The target is a bacterial FeS cluster biogenesis domain-containing protein.

Target sequence: MFTLSEAAAAQIKNSAKQSQSEGLPLRIAAKKNVDGSFHYGVGFEDKTKEEDLAFKSHDITILIAPQSIELLNGTEMDFVKMDDGEERFIFKNPNDPSYTAEDNKSEHNL

Starting antibody Fv, numbered sequentially along each chain: VH: QITLKESGPTLVKPTQTLTLTCTFSGFSSGELIGPDSWIRQPPGKALEWLALIDDNDKKFNNPSLKSRLTVTKDTSKNQVVLTMTNMDPVDTATYYCARDKYVSAFEYWGQGTLVTVSS VL: DIQMTQSPSSLSTSVGDRVTITCRASQGVLSWFAWYQQKPGKAPKLLIYEADSLESGVASRFSGSGSGTDFTFTISSLQPEDVATYFCQQTYEGLYTFGQGTKLEIK

Modelled complex:
């Protein structure tokens, strides 16, 4: 199951207002790279396909194409402040070899 | 509104190292995720993808260019930098930076910069 | 590596005509496929993504179809401003291979 954290959901809603995309579904995609790690894409989408997995997280409609469903299973998308002070979205994805088990366990109980 | 712009030298001698900078502007806090790529186009020829860097500093280079490519990101300056070593006249091309739509289609492009490699 | 075979390499036709350009991938890419327009001296412009999805702000006379290995790009009624080179691209694997292009001219 894919989920949004509360912080990610709040930031996505702000981004939707800024881009006049309020109410549009959010498409989340993952691809496996040649080294077995993943990279991700996220964007507001005005088109849906019948094969899409569609569900809500924090009142945001999420779309995931069939090719990305297994790659994203068990993932939490979060919005965090990094060591360099920059805020960004991250993917806590146990299927992604680049993700550490410590990150999977170390989130503050907020 | 995202705007991308390439900058760097337009003339490079064979064997020199090319450094190109892509500067992004118009992003607001919380803009959505897409990796950034460098793509080139020799005059009259097909586009060739060179390298990608994502928001987590993961990097992938076109294997046909081996270790000639380095891509880095300076988020404090909203810049992505391509370094390409040992330039040769066959590397003469227009170089573009681009941002993905979702994971692979390139929605936003810079205007491109022609780099000529000659003595 | 996935190779892209785009045809024709050039095409000259009249305003109002239907234009069809095809691309074949050397292996299946599902619907991970895009089409671009490039005018002289300009960067490519995304027209179609995911084989058949029209990019926002792109005219409805442009369309795409296909899946697997065979993909088609269509301009339903050619307009003078459509003179350009058109490229296909597989977006399935990280090499993002592009077609060689089709130069479209008006008679």

All structures and binding effects described here are predicted by computation, and none has been measured.

What does light L54Y do in CDR-L2?

Predicted binding stays about level, so the starting design remains the incumbent, the best design so far. Light Leu54 has a backbone hydrogen bond with target Lys47, whereas the tyrosine makes no lasting contact with the target. The larger ring appears to find nothing to rest against.

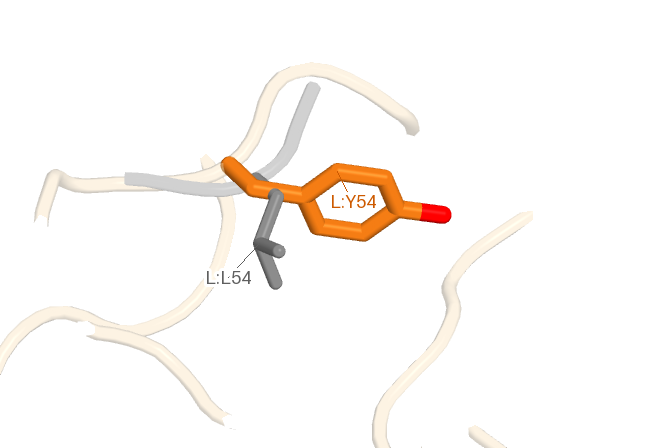
Light L54Y, with the old side chain in gray overlaid on the new pose and the new one in orange; target residues, blue in other close-ups, are too distant to appear. Only one of the repeated predictions is pictured each time, with dashes for its possible hydrogen bonds; the text counts only contacts that most of the models share.

How does heavy V103L fare in CDR-H3?

It brings a predicted gain and becomes the incumbent. The valine lies against target Ala29, Lys31, His39 and Tyr40, on two strands. Leucine keeps all of these, reaches target Ala30 and Gly41, and adds a backbone hydrogen bond with Lys31. Its extra carbon probably lets it fill this site more fully while remaining nonpolar.

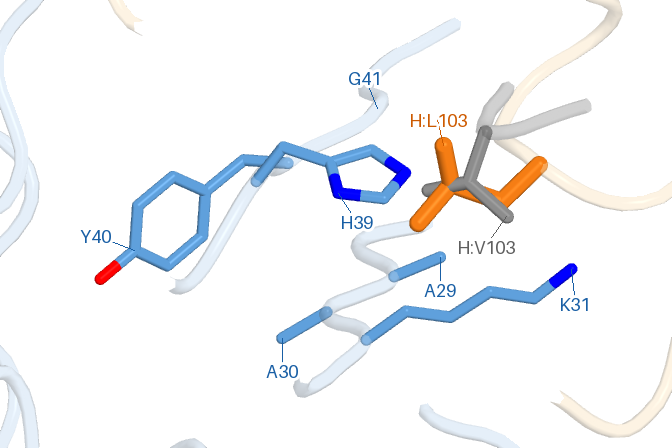
Heavy V103L among target Ala29, Ala30, Lys31, His39, Tyr40 and Gly41.

What comes of heavy L52T/Y102H, in CDR-H2 and CDR-H3?

The prediction hardly moves, and neither change is kept. Heavy Leu52 rests on target His39, which the shorter threonine only grazes. Histidine at heavy 102 retains the tyrosine's packing with target Arg27, Gly43 and Glu45 but gives up Val42, while light Tyr49 gains packing against target Glu45. A smaller flat ring may be enough to do most of the tyrosine's work.

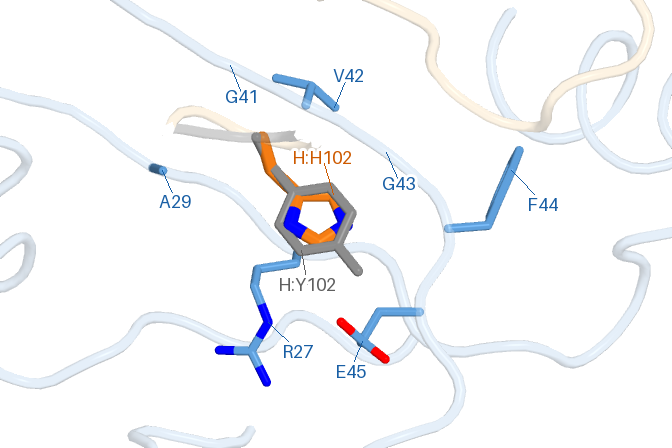
Heavy Y102H beside target Arg27, Val42, Gly43 and Glu45.

Does heavy F60L, in CDR-H2, make a difference?

No clear gain or loss is predicted, and the incumbent stands. Phenylalanine spans target Asn33, Val34 and Asp35, while leucine reaches only Asn33. Elsewhere, heavy Asp54 settles against target His39 and light Glu50 forms a hydrogen bond with target Gln67. Hydrogen bonds from heavy Asn56 to the target Phe89 backbone and from light Tyr96 to target His39 disappear, so the shifts may roughly cancel.

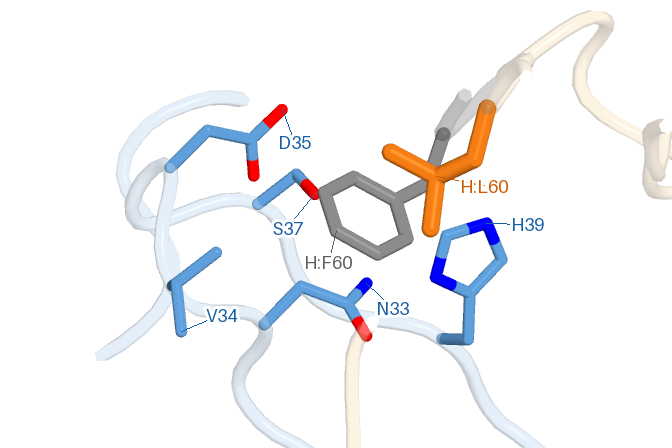
Heavy F60L near target Asn33, Val34 and Asp35.

What happens with heavy L103Q?

The result is a large predicted loss, so leucine stays. Glutamine preserves the backbone hydrogen bond with target Lys31 but loses the packing along Ala29 to Lys31 and His39 to Gly41. Heavy Phe60 also leaves target Val34, and a new hydrogen bond from heavy Ser104 to target His39 does not compensate. A polar amide is costly to take out of water, which likely makes it a poor occupant of the leucine's site.

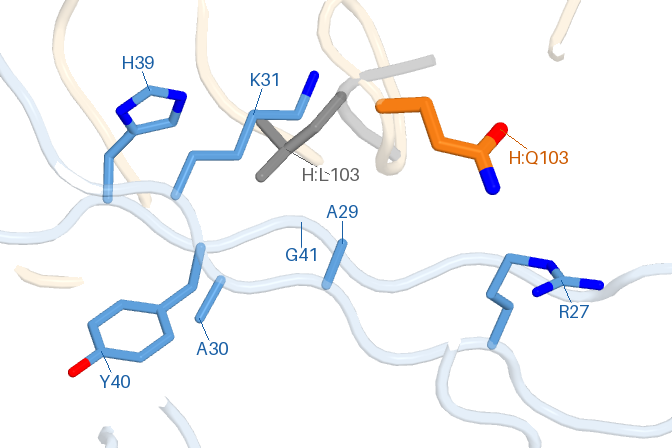
Heavy L103Q with target Ala29 to Lys31 and His39 to Gly41.

And heavy I33V/L103H, in CDR-H1 and CDR-H3?

This pair gives a predicted loss and is set aside. Heavy Ile33 packs with target Val42, Phe89 and Phe91 and pairs its backbone with Val42; valine merely brushes Val42. The backbone bonds from heavy Gly30 to target Phe44 and from heavy Leu32 to target Val42 go too. Histidine at heavy 103 holds none of the leucine's contacts. With both loops disturbed, this step cannot divide the blame.

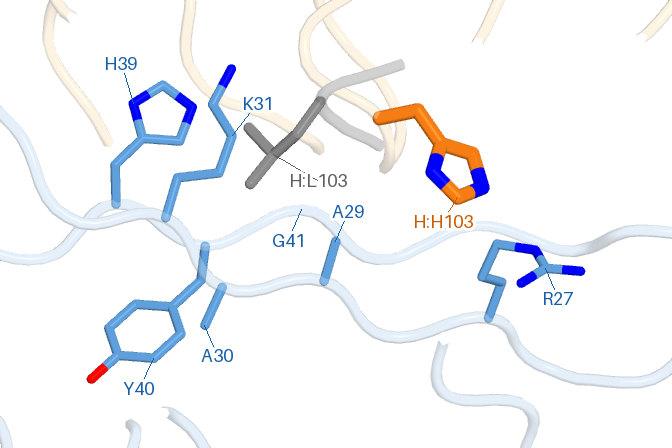
Heavy L103H with target Ala29, Lys31, His39 and Tyr40.

What is the effect of heavy F27A together with light Y96W?

Modelled binding is much as before, and the incumbent is retained. Heavy position 27, in CDR-H1, has no persistent contact with the target as either phenylalanine or alanine. In CDR-L3, tryptophan exchanges the tyrosine's hydrogen bond to target His39 for packing against target Lys31, which may be an even trade.

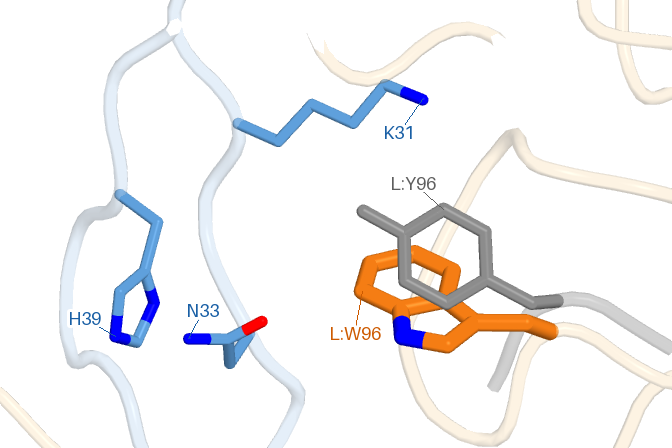
Light Y96W next to target Lys31, Asn33 and His39.

How does the design respond to heavy I33D?

It comes out about even in the prediction, and isoleucine is kept. Aspartate loses the packing with target Phe89 and Phe91 and only skims Val42, and the backbone pairing of CDR-H1 with target Val42 and Phe44 is lost. Heavy Gly30 and Leu32 meet target Ser15 on a helix instead, which may compensate. Since similar contacts vanish here without a clear cost, heavy L103H looks the likelier cause of the loss with I33V/L103H.

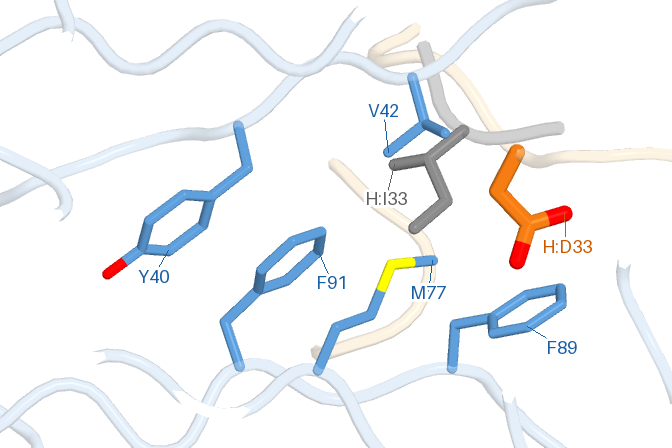
Heavy I33D with target Tyr40, Val42, Phe89 and Phe91.

What about heavy E31H, in the same loop?

Neither a gain nor a loss is predicted, so the change is dropped. Glutamate and histidine both make only glancing contact with target Val42 and Gly43. A side chain so lightly engaged probably has little influence, with or without a negative charge.

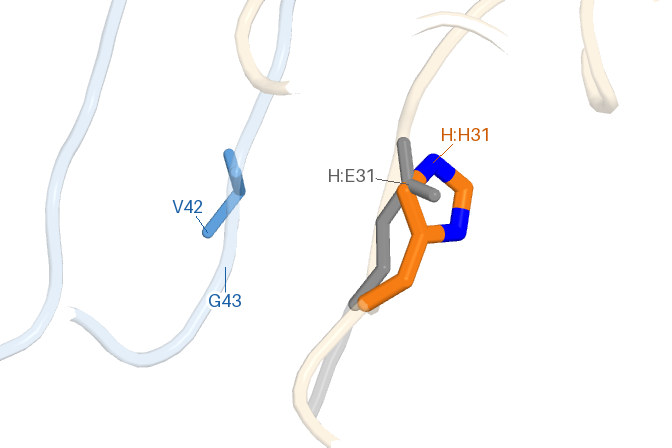
Heavy E31H near target Val42 and Gly43.

Where does heavy N56I, in CDR-H2, leave the design?

It is computed to be on a par with the incumbent and is not carried forward. Asparagine forms a hydrogen bond to the backbone of target Phe89. Isoleucine replaces that with nonpolar contact against target Tyr40, Phe89 and Phe91. Heavy Lys58 also meets target Tyr40, while light Tyr49 loses its hydrogen bond to target Glu45. The added packing seems only to offset the polar bonds given up.

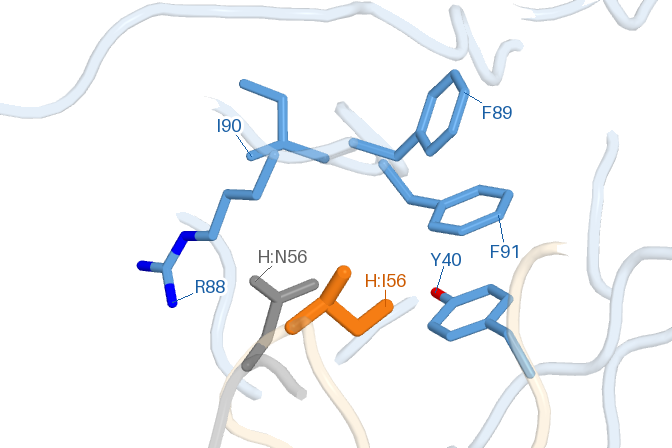
Heavy N56I beside target Tyr40, Phe89 and Phe91.

Does light D52N matter in CDR-L2?

Predicted binding is essentially unchanged, and aspartate stays. Its salt bridge with target Lys49 becomes a hydrogen bond from the neutral asparagine, and target His39 loses contact with heavy Leu103 and light Tyr96. A polar partner for the lysine may suffice here, perhaps because light Glu50 offers another negative charge nearby.

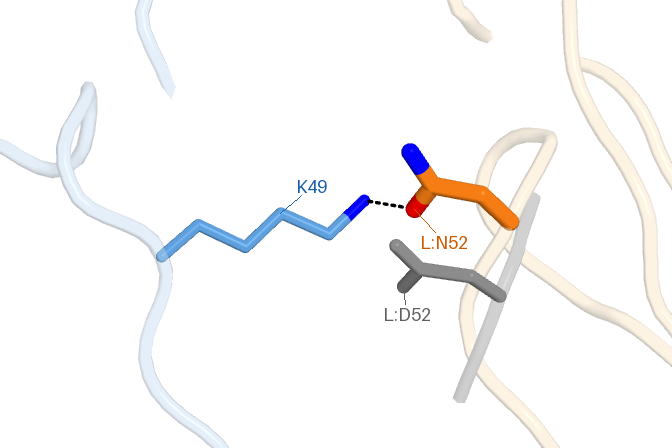
Light D52N with target Lys49.

What does light L54D do, two residues along?

The step is neutral in the prediction and leaves the incumbent in place. Aspartate keeps the backbone hydrogen bond with target Lys47, and light Tyr49 gains packing against target Glu45. Leucine, tyrosine and aspartate all fare alike, suggesting that this side chain contributes little.

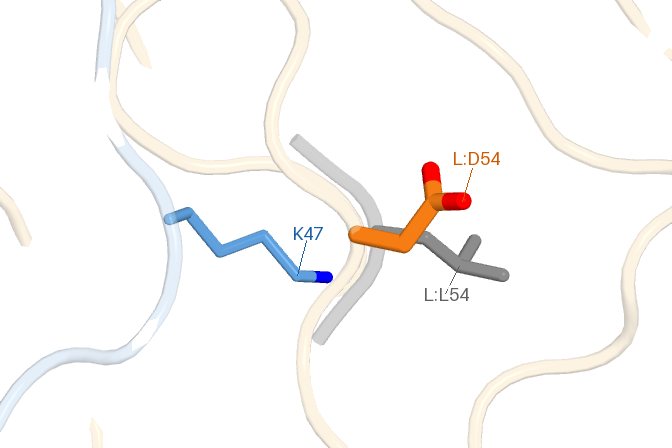
Light L54D with target Lys47.

How does heavy N56Y/F60L work out in CDR-H2?

A predicted gain makes this the new incumbent, with heavy V103L still in place. Tyrosine retains a hydrogen bond to the target Phe89 backbone and adds packing against target Arg88, whose long side chain can suit an aromatic ring. Heavy Leu60 keeps target Asn33 and trades Val34 and Asp35 for His39. Heavy Asp54 also meets target His39 and light Glu50 bonds to target Gln67, while heavy Lys58 and light Tyr96 lose their hydrogen bonds to target Ser98 and His39, respectively. Because F60L alone is neutral, the benefit probably comes from the tyrosine or from the combination.

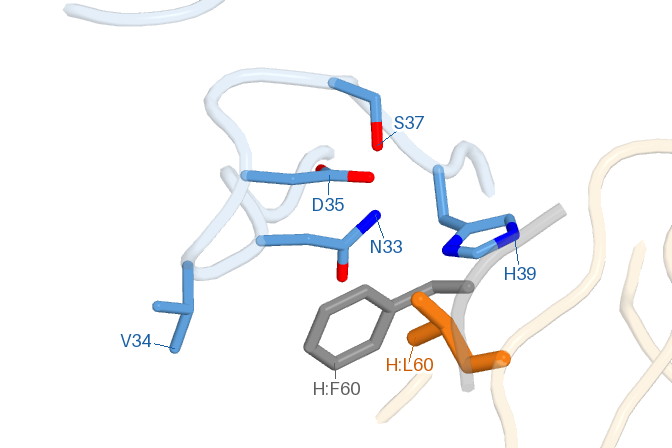
Heavy F60L with target Asn33, Val34, Asp35 and His39.

What follows from heavy Y56A together with light S53Y?

The outcome is a predicted loss, and both changes are discarded. Alanine is left without the tyrosine's contacts to target Arg88 and Phe89. In CDR-L2, light Ser53 has a hydrogen bond to target Lys49; tyrosine instead leans on that lysine and bonds to target Asp52. Light Glu50 loses its bond to target Gln67. The result fits a useful role for heavy Tyr56, although the light change may contribute to the loss.

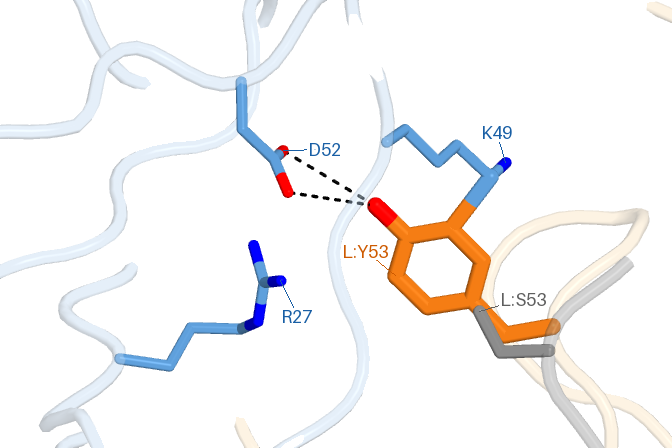
Light S53Y near target Arg27, Lys49 and Asp52.

How does light T91S fare in CDR-L3?

It yields a predicted gain and is carried forward. Serine keeps the threonine's backbone hydrogen bond with target Lys31 and adds a further hydrogen bond to that residue. Heavy Tyr102 gains a bond to the target Gly43 backbone, and light Leu30 and Ser31 engage target Gln67 as light Glu50 lets go of it. Removing a methyl group may free the hydroxyl to turn toward the lysine and let neighboring loops settle.

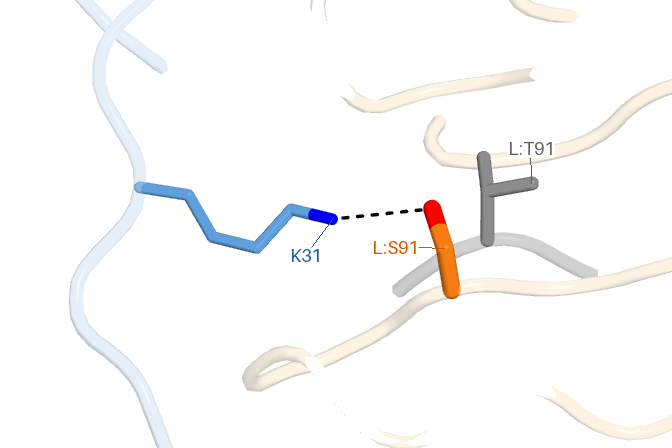
Light T91S with target Lys31.

Which design is best overall?

The one carrying heavy N56Y/F60L/V103L and light T91S, which shows a large predicted gain over the start and has a confidently modelled interface.

Its sequence: VH: QITLKESGPTLVKPTQTLTLTCTFSGFSSGELIGPDSWIRQPPGKALEWLALIDDYDKKLNNPSLKSRLTVTKDTSKNQVVLTMTNMDPVDTATYYCARDKYLSAFEYWGQGTLVTVSS VL: DIQMTQSPSSLSTSVGDRVTITCRASQGVLSWFAWYQQKPGKAPKLLIYEADSLESGVASRFSGSGSGTDFTFTISSLQPEDVATYFCQQSYEGLYTFGQGTKLEIK

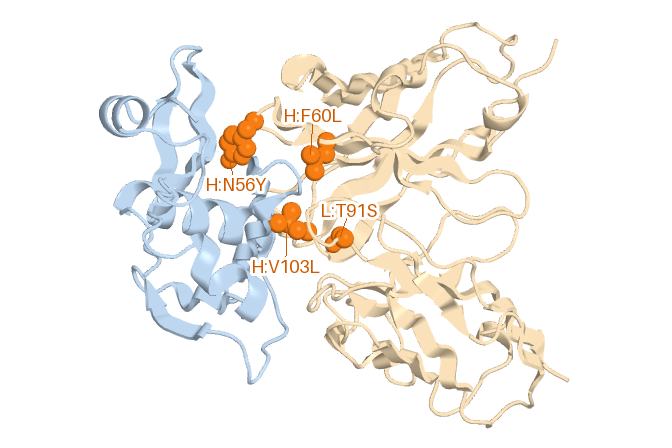
The whole final complex, with the target in pale blue, the binder in pale orange and the side chains that differ from the start as orange spheres.

What does this target want from a binder?

Most clearly, the predictions favor leucine at heavy 103, a nonpolar side chain long enough to cover target Ala29 to Lys31 and His39 to Gly41. They also favor a small hydroxyl-bearing serine at light 91 beside target Lys31. At heavy 56 they prefer tyrosine, near target Arg88 and bonded to the Phe89 backbone, in the company of heavy Leu60.

Around these positions, CDR-H1 pairs its backbone with target Val42 and Phe44, a ring at heavy 102 lies against target Arg27 and Glu45, and acidic or polar CDR-L2 residues meet target Lys49. These regions tolerate some variation in the models, and the side chains tried at heavy 31 and light 54 make little difference. The predictions argue against polar replacements at heavy 103, especially glutamine, and less certainly against cutting heavy 56 back to alanine while enlarging light 53.